The target is a DUF6950 domain-containing protein from Hyphomicrobiales.

Target sequence: MTIEEFMTAEAAKPFRWGKTDCASTADRWVRIVTGFSPMSVFGRQHQTEEEARQWLREPGSIAVAVNRVMRASGFRKTKEPASGDVGLIIHDGKLCMAIHTGSIWFSRDENGLIGAPLNSVWKAWRIECL

Starting nanobody, numbered sequentially along the chain: QVQLQESGGGLVQAGGSLTLSCAVSGLTISYNTMGWFRQAPGKEREFVAAIMWSVDFTYYTDSVKGRFTISRDNAKNTVFLQMNSLKPEDTAVYYCAASQGSFYTLSPRPENYDYWGQGTQVTVSS

Computed backbone of the complex, before any changes:
């Protein structure tokens, strides 16, 4: 599945915390690329807006959690992210998981699908078959 | 004052081509997504295509992929929709739309677009 095909499929989905939020969206892409879901194996799930907002209000918590999950999964950080890689971007003053499309960071917030400039990245991980 | 003005609509036979233009004025340049929507009689306004103002990123609804191409000329403040292999079901009023905010919208929903043109009629005869 190409990243363009993935984005089209994600655009058809309604927003739901724990299912189609920024972290779940990035995790689903990683599963497509690698056959492995880091969040299912090492991560936590949140089912409600209030649970998700708690994670977002604690920026150190999301940064620590994502870094821990990515390290446990064997993904390496990269300073030169490329199409298909995953990152944490700074979006509206918060850290959000996003997917590098080659031109933008693709993400999602409660108002819909979003794109951010490539320089919005805080940390990125190379996503490839391990 | 943001203004969007569509042009280039008209009557064309099935299999034909048209190019729509959208002249943009007064838009504060930021993370703007420019979109084309269409509305057939008795139907809701539906997404067709979008392009980001400052990044080469485009996306399309499935029914127009391979037939329509969205493009822009930032020097002329203009967005284009090249429509090829037109079908009768493409008959609609086509609207240009613009979003404005702190990030590009990728949503195909009309409520995520802040500014709208008056529309241009495209009629495809069989």
């Amino acid at each position: 599945m190409t990243i363009e095909e993935f984005m089209t499929a994600e655009a058809a989905k309604p927003f739901r915390w724990g299912k189609t939020d920024c972290a779940s969206t990035a995790d689903r892409w990683v599963r497509i690329v690698t056959g492995f879901s880091p969040m299912s194996v090492f991560g936590r799930q949140h089912q409600t807006e209030e649970e998700a907002r708690q994670w977002l209000r604690e920026p150190g918590s999301i940064a620590v959690a994502v870094n821990r999950v990515m390290r446990a999964s064997g993904f390496r950080k990269t300073k030169e992210p490329a199409s298909g890689d995953v990152g944490l971007i700074i979006h509206d003053g918060k850290l959000c998981m996003a997917i590098h499309t080659g031109s933008i960071w693709f993400s999602r917030d409660e108002n819909g699908l979003i794109g951010a400039p490539l320089n919005s990245v805080w940390k990125a991980w190379r996503i490839e078959c391990l | 004052q943001v203004q969007l003005q569509e042009s280039g609509g008209g009557l064309v036979q099935a299999g034909g081509s048209l190019t729509l233009s959208c002249a943009v004025s007064g838009l504060t340049i930021s993370y703007n997504t420019m979109g084309w929507f269409r509305q057939a009689p008795g139907k809701e306004r539906e997404f067709v295509a979008a392009i980001m103002w400052s990044v080469d990123f485009t996306y399309y609804t499935d029914s127009v992929k391979g037939r329509f191409t969205i493009s822009r000329d930032n020097a002329k403040n203009t967005v284009f929709l090249q429509m090829n292999s037109l079908k009768p079901e493409d008959t609609a009023v086509y609207y240009c739309a613009a979003s404005q905010g702190s990030f590009y919208t990728l949503s195909p929903r009309p409520e995520n677009y802040d500014y709208w043109g008056q529309g241009t009629q495209v009629t495809v005869s069989s």

All structures and changes in binding described here are computed, not measured.

## Mutant 1: T105R

Thr105, in the nanobody's CDR3 loop, only grazes target Leu113. With arginine in its place, predicted binding is improved, and T105R becomes the running best.

Arg105 forms a salt bridge with target Asp109, rests against Asn111 and hydrogen-bonds to the backbone of Gly112. Its long, positive side chain probably helps by reaching an acidic loop that threonine cannot. The pose also shifts: binder Phe57 picks up target Thr8, while binder Val55 and Leu106 give up some packing.

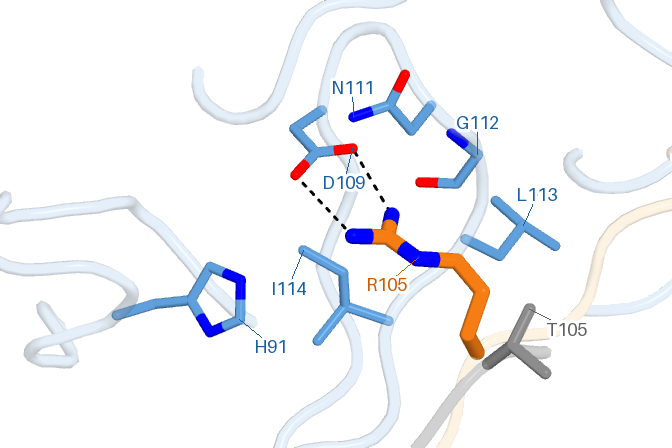
T105R near target Asp109, Asn111 and Gly112, with the old side chain gray, the new one orange and target residues blue. Here and below, any dashes link polar atoms that lie close in one sampled model; the discussion ignores those that don't recur across predictions.

## Mutant 2: Y59S/S107K

Tyr59 in CDR2 lies against Ala11 and Ala12 of a target helix, and Ser107 in CDR3 brushes target Asn111. This mutant is far less likely to bind, by the model.

No reliable pose emerges. Serine is probably too small to cover the alanines as a ring does, though the lysine could also be responsible.

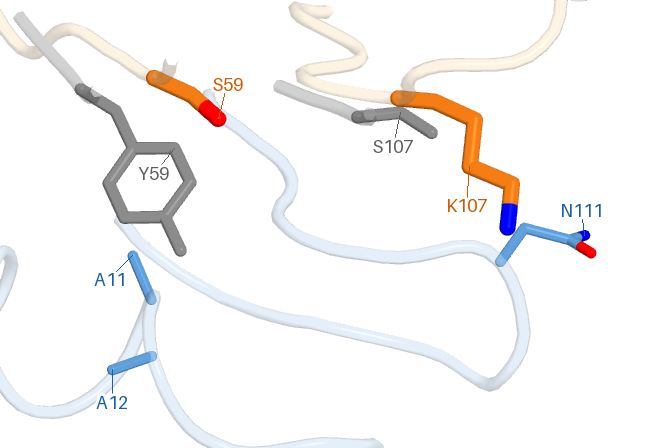
Y59S/S107K with target Ala11, Ala12 and Asn111.

## Mutant 3: Y104D

The binder's Tyr104, in CDR3, packs against target Ile104 and Gly115, and its backbone hydrogen-bonds to that of Gly115. Aspartate here lowers predicted affinity.

The Gly115 contacts survive, but the side chain no longer reaches target Ile104, and binder Arg105 trades its hydrogen bond to target Gly112 for one to His91. A short, charged group seems a poor replacement for a ring on this nonpolar surface.

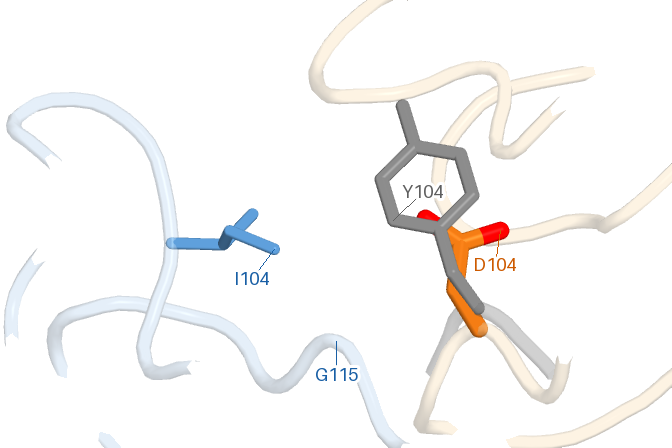
Y104D beside target Ile104 and Gly115.

## Mutant 4: Y31H/F57L

Tyr31 in CDR1 rests on target Pro117, while Phe57 in CDR2 covers Met7 and Thr8 of the target helix. The result is a large predicted loss.

His31 finds no lasting contact, and Leu57 keeps target Met7 but exchanges Thr8 for Phe106. Binder Arg105 also loses target Asn111 and Gly112. Both new side chains are smaller and may cover their patches less well, but their effects cannot be separated.

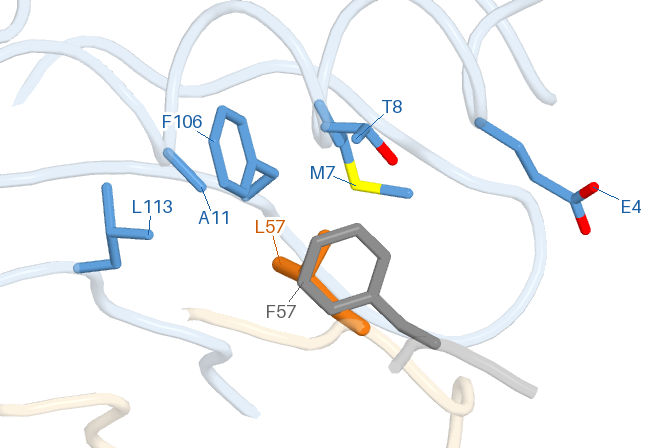
F57L among target Met7, Thr8 and Phe106.

## Mutant 5: F57Q/Y104L

This pair replaces binder Phe57, which sits on target Met7 and Thr8, and binder Tyr104, which sits on target Ile104 and Gly115. Predicted binding is sharply reduced.

The model cannot place the nanobody with confidence. Removing aromatic rings from both the helix and the strand contacts may leave too little packing to hold it.

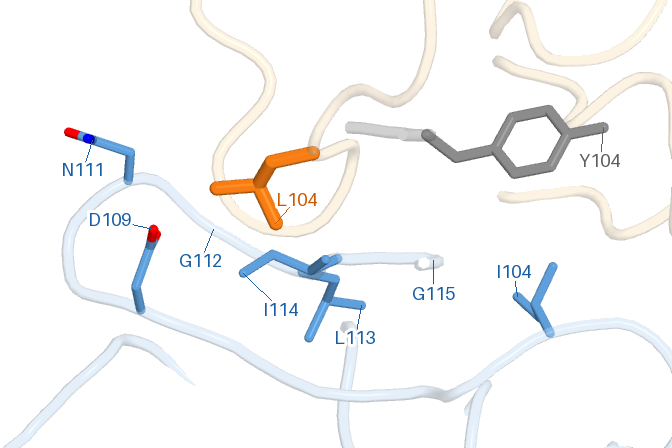
Y104L laid onto the earlier design's pose, near target Ile104 and Gly115.

## Mutant 6: Y104I/L106V

Binder Tyr104 and Leu106 pack against target Gly115 and Leu113 respectively, and pair with them through backbone hydrogen bonds. With isoleucine and valine, predicted affinity is much lower.

There is no dependable pose to inspect. Such branched residues usually suit strand pairing, so lost side-chain reach or a poor fit seems likelier than an unsuitable backbone.

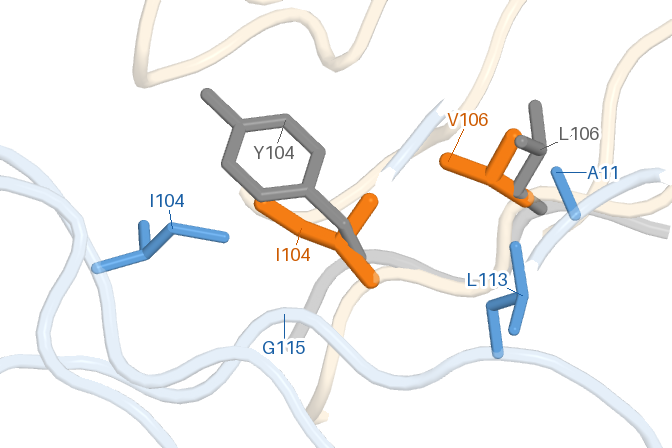
Y104I/L106V with target Ile104, Leu113 and Gly115.

## Mutant 7: S102Y/F103L

In CDR3, Ser102 skims target Pro117 and Phe103 leans on target His91. Changing both gives a predicted loss.

Tyr102 makes no stable contact. Leu103 touches target His91, Ile114 and Ala116, but binder Arg105 loses target Asn111 and Gly112. The wider packing may come at the cost of how the rest of the loop sits.

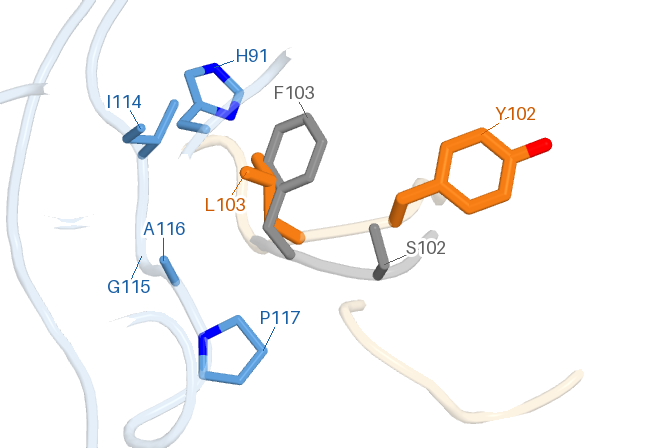
S102Y/F103L near target His91, Ile114, Ala116 and Pro117.

## Mutant 8: Y59R/R105K

Binder Tyr59 covers target Ala11 and Ala12, and binder Arg105 holds the salt bridge to target Asp109. By the model, the mutant is much less likely to bind.

Its placement is uncertain. Lysine keeps the charge but lacks arginine's broad hydrogen-bonding group, while Arg59 brings charge to a nonpolar patch. Either could account for the drop.

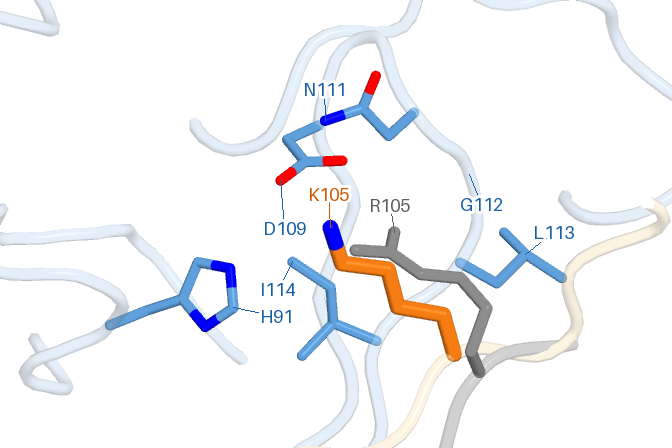
R105K near target Asp109, Asn111 and Gly112.

## Mutant 9: F57L/Y104K

The binder's Phe57, on target Met7 and Thr8, becomes leucine, and its Tyr104, on target Ile104 and Gly115, becomes lysine. Predicted binding falls steeply.

No convincing complex is found. As in mutant 5, both rings are gone, which suggests that at least one of them matters.

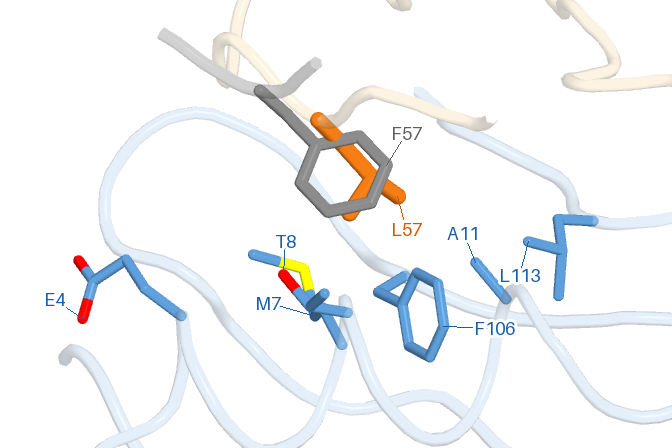
F57L near target Met7, Thr8 and Ala11.

## Mutant 10: Y59W/L106A

Binder Tyr59 lies on target Ala11 and Ala12, and binder Leu106 both packs and pairs with target Leu113. Predicted affinity is lower with these substitutions.

Trp59 packs against target Ala11 and hydrogen-bonds to its backbone, but leaves Ala12. Ala106 keeps the packing and backbone bond with target Leu113, though a methyl group presumably buries less surface. A defined pose survives here, unlike with serine or arginine at 59, hinting that a ring is useful there.

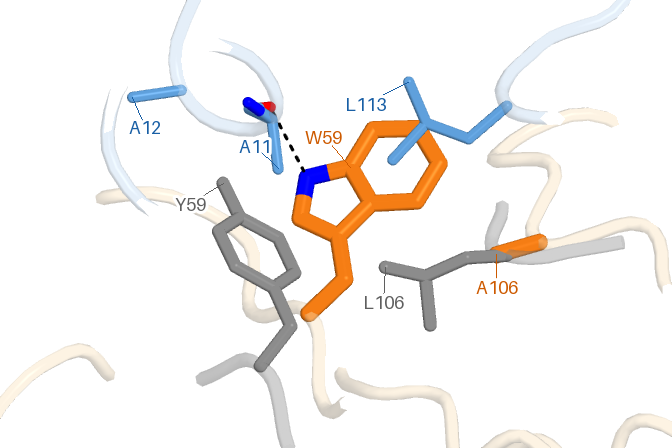
Y59W/L106A with target Ala11, Ala12 and Leu113.

## Mutant 11: F57Q/L106T

Polar residues replace binder Phe57, over target Met7 and Thr8, and binder Leu106, against target Leu113. The predicted loss is large.

The model settles on no clear pose. Methionine and leucine offer polar side chains little to bond with, a plausible cause at either site.

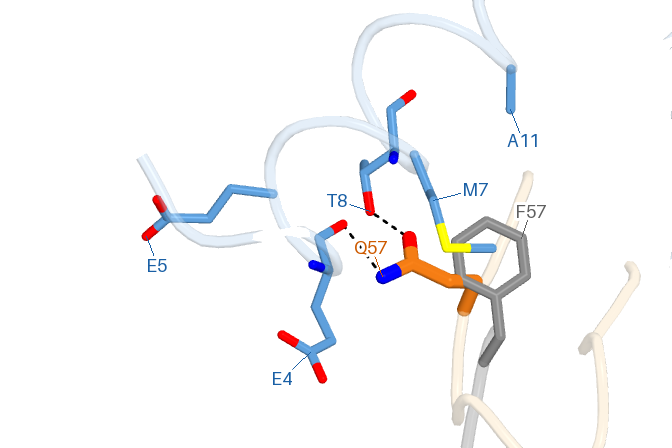
F57Q beside target Met7, Thr8 and Ala11.

## Mutant 12: I29S/N112I

Ile29 in CDR1 has no consistent contact with the target, and Asn112 in CDR3 only just meets target Asn111. The pair brings a predicted gain and joins T105R in the running best.

Binder Ile112 now packs against target Asn111, and binder Arg109 hydrogen-bonds to the backbone of target Glu110, although Arg105 loses its bond to target Gly112. A closer fit to this loop may explain the gain. Ser29 makes no steady contact, but an indirect contribution cannot be excluded.

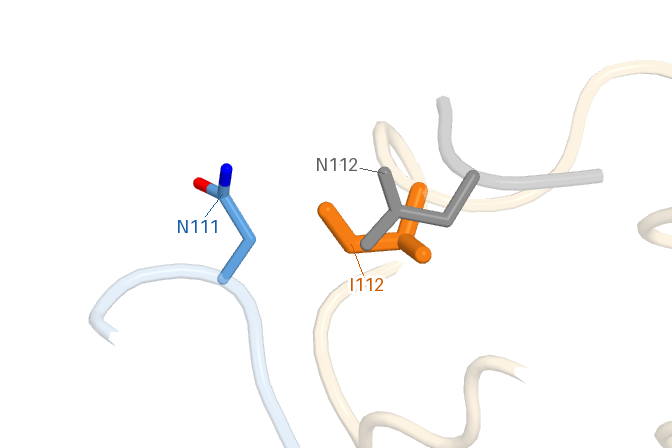
N112I next to target Asn111.

## Mutant 13: Y104D

Y104D is now tried on the new running best, where binder Tyr104 still meets target Ile104 and Gly115. Predicted binding is reduced.

Again aspartate keeps Gly115 and loses target Ile104, and a new contact between binder Met52 and target Leu113 does not compensate. The same result in both backgrounds suggests that the tyrosine side chain contributes beyond the backbone pairing.

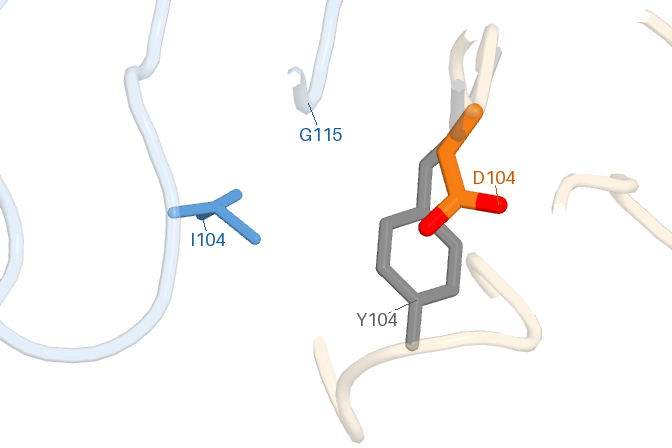
Y104D with target Ile104 and Gly115.

## Mutant 14: N32S/T58A

Neither Asn32 in CDR1 nor Thr58 in CDR2 touches the target steadily. With serine and alanine, the nanobody is far less likely to bind, by the model.

The new residues stay off the interface too. Binder Ile112 loses target Asn111, while binder Ser107 bonds to its backbone and binder Met52 reaches target Ile104. These changes do not explain so large a drop. The original residues may support the neighboring Tyr31, Phe57 and Tyr59.

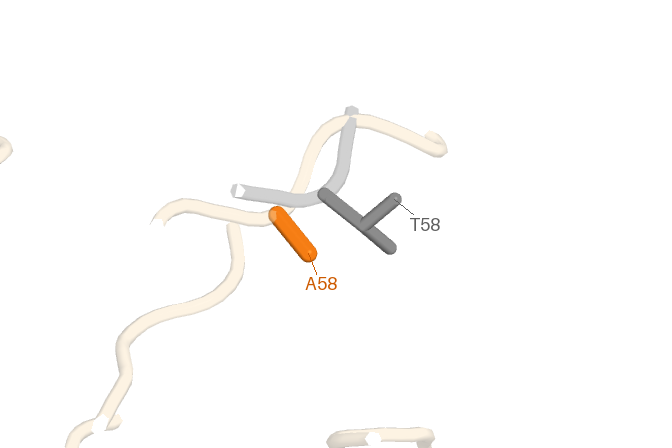
T58A, with no target residue close enough to be drawn.

## Mutant 15: S54D/D56G

Ser54 and Asp56 flank Val55 in CDR2, and neither has a lasting target contact. Predicted affinity is higher, so both substitutions enter the running best.

The contacts are unchanged and offer no explanation. Aspartate and glycine are common in tight turns, so the pair may favor the loop's bound shape.

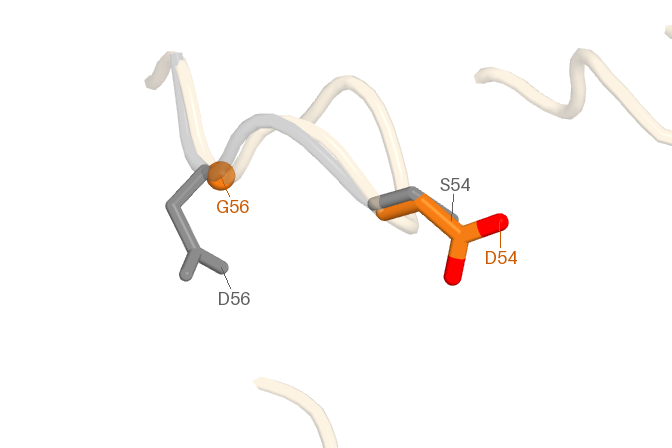
S54D/D56G, with no target residue near enough to be drawn.

## Mutant 16: Y31M/R105F

Binder Tyr31 rests on target Pro117, and binder Arg105 engages target Asp109 and Asn111. Replacing them greatly reduces predicted binding.

Met31 loses the proline, and Phe105 only grazes target Leu113 and Gly115. The pose shifts, pulling binder Phe57 off target Thr8 and binder Tyr59 off Ala11. Losing the salt bridge is a likely cause, though the missing tyrosine may matter too.

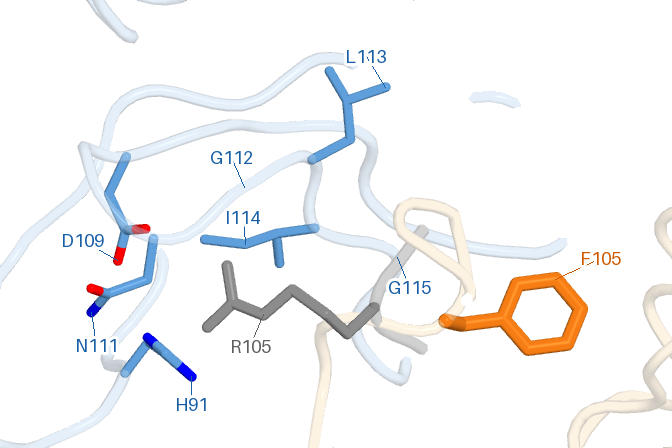
R105F near target Asp109, Asn111, Leu113 and Gly115.

## What this target wants

The best design overall is mutant 15, carrying I29S/S54D/D56G/T105R/N112I. Its modelled interface is confident, and its predicted binding is much improved over the start.

Final sequence: QVQLQESGGGLVQAGGSLTLSCAVSGLTSSYNTMGWFRQAPGKEREFVAAIMWDVGFTYYTDSVKGRFTISRDNAKNTVFLQMNSLKPEDTAVYYCAASQGSFYRLSPRPEIYDYWGQGTQVTVSS

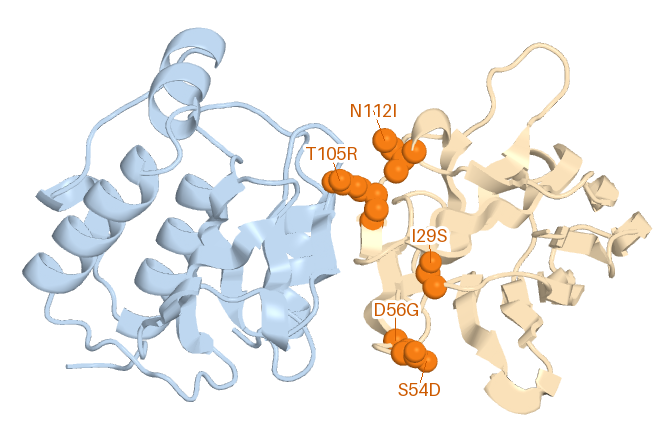
The final complex, with the target pale blue, the binder pale orange and side chains that differ from the start as orange spheres.

The predictions favor a CDR3 that pairs its backbone with target Leu113 and Gly115, using leucine at 106 and a tyrosine at 104 that also reaches target Ile104. Beside these, they favor arginine at 105 for target Asp109. That is the only gain traced to a single substitution. Binder Ile112 and Arg109 extend the contact along the same target loop.

Around this core, the favored side chains are aromatic or nonpolar: binder Phe57 and Tyr59 on the target helix, Tyr31 on target Pro117, Phe103 on target His91 and Ile114, and Val55 on target Ile104. Asp54 with Gly56 is favored without touching the target.

The predictions argue against aspartate at binder position 104. Less certainly, since the substitutions came in pairs, they also discourage removing the other rings, shrinking Leu106, replacing Arg105, or changing Asn32 and Thr58 together.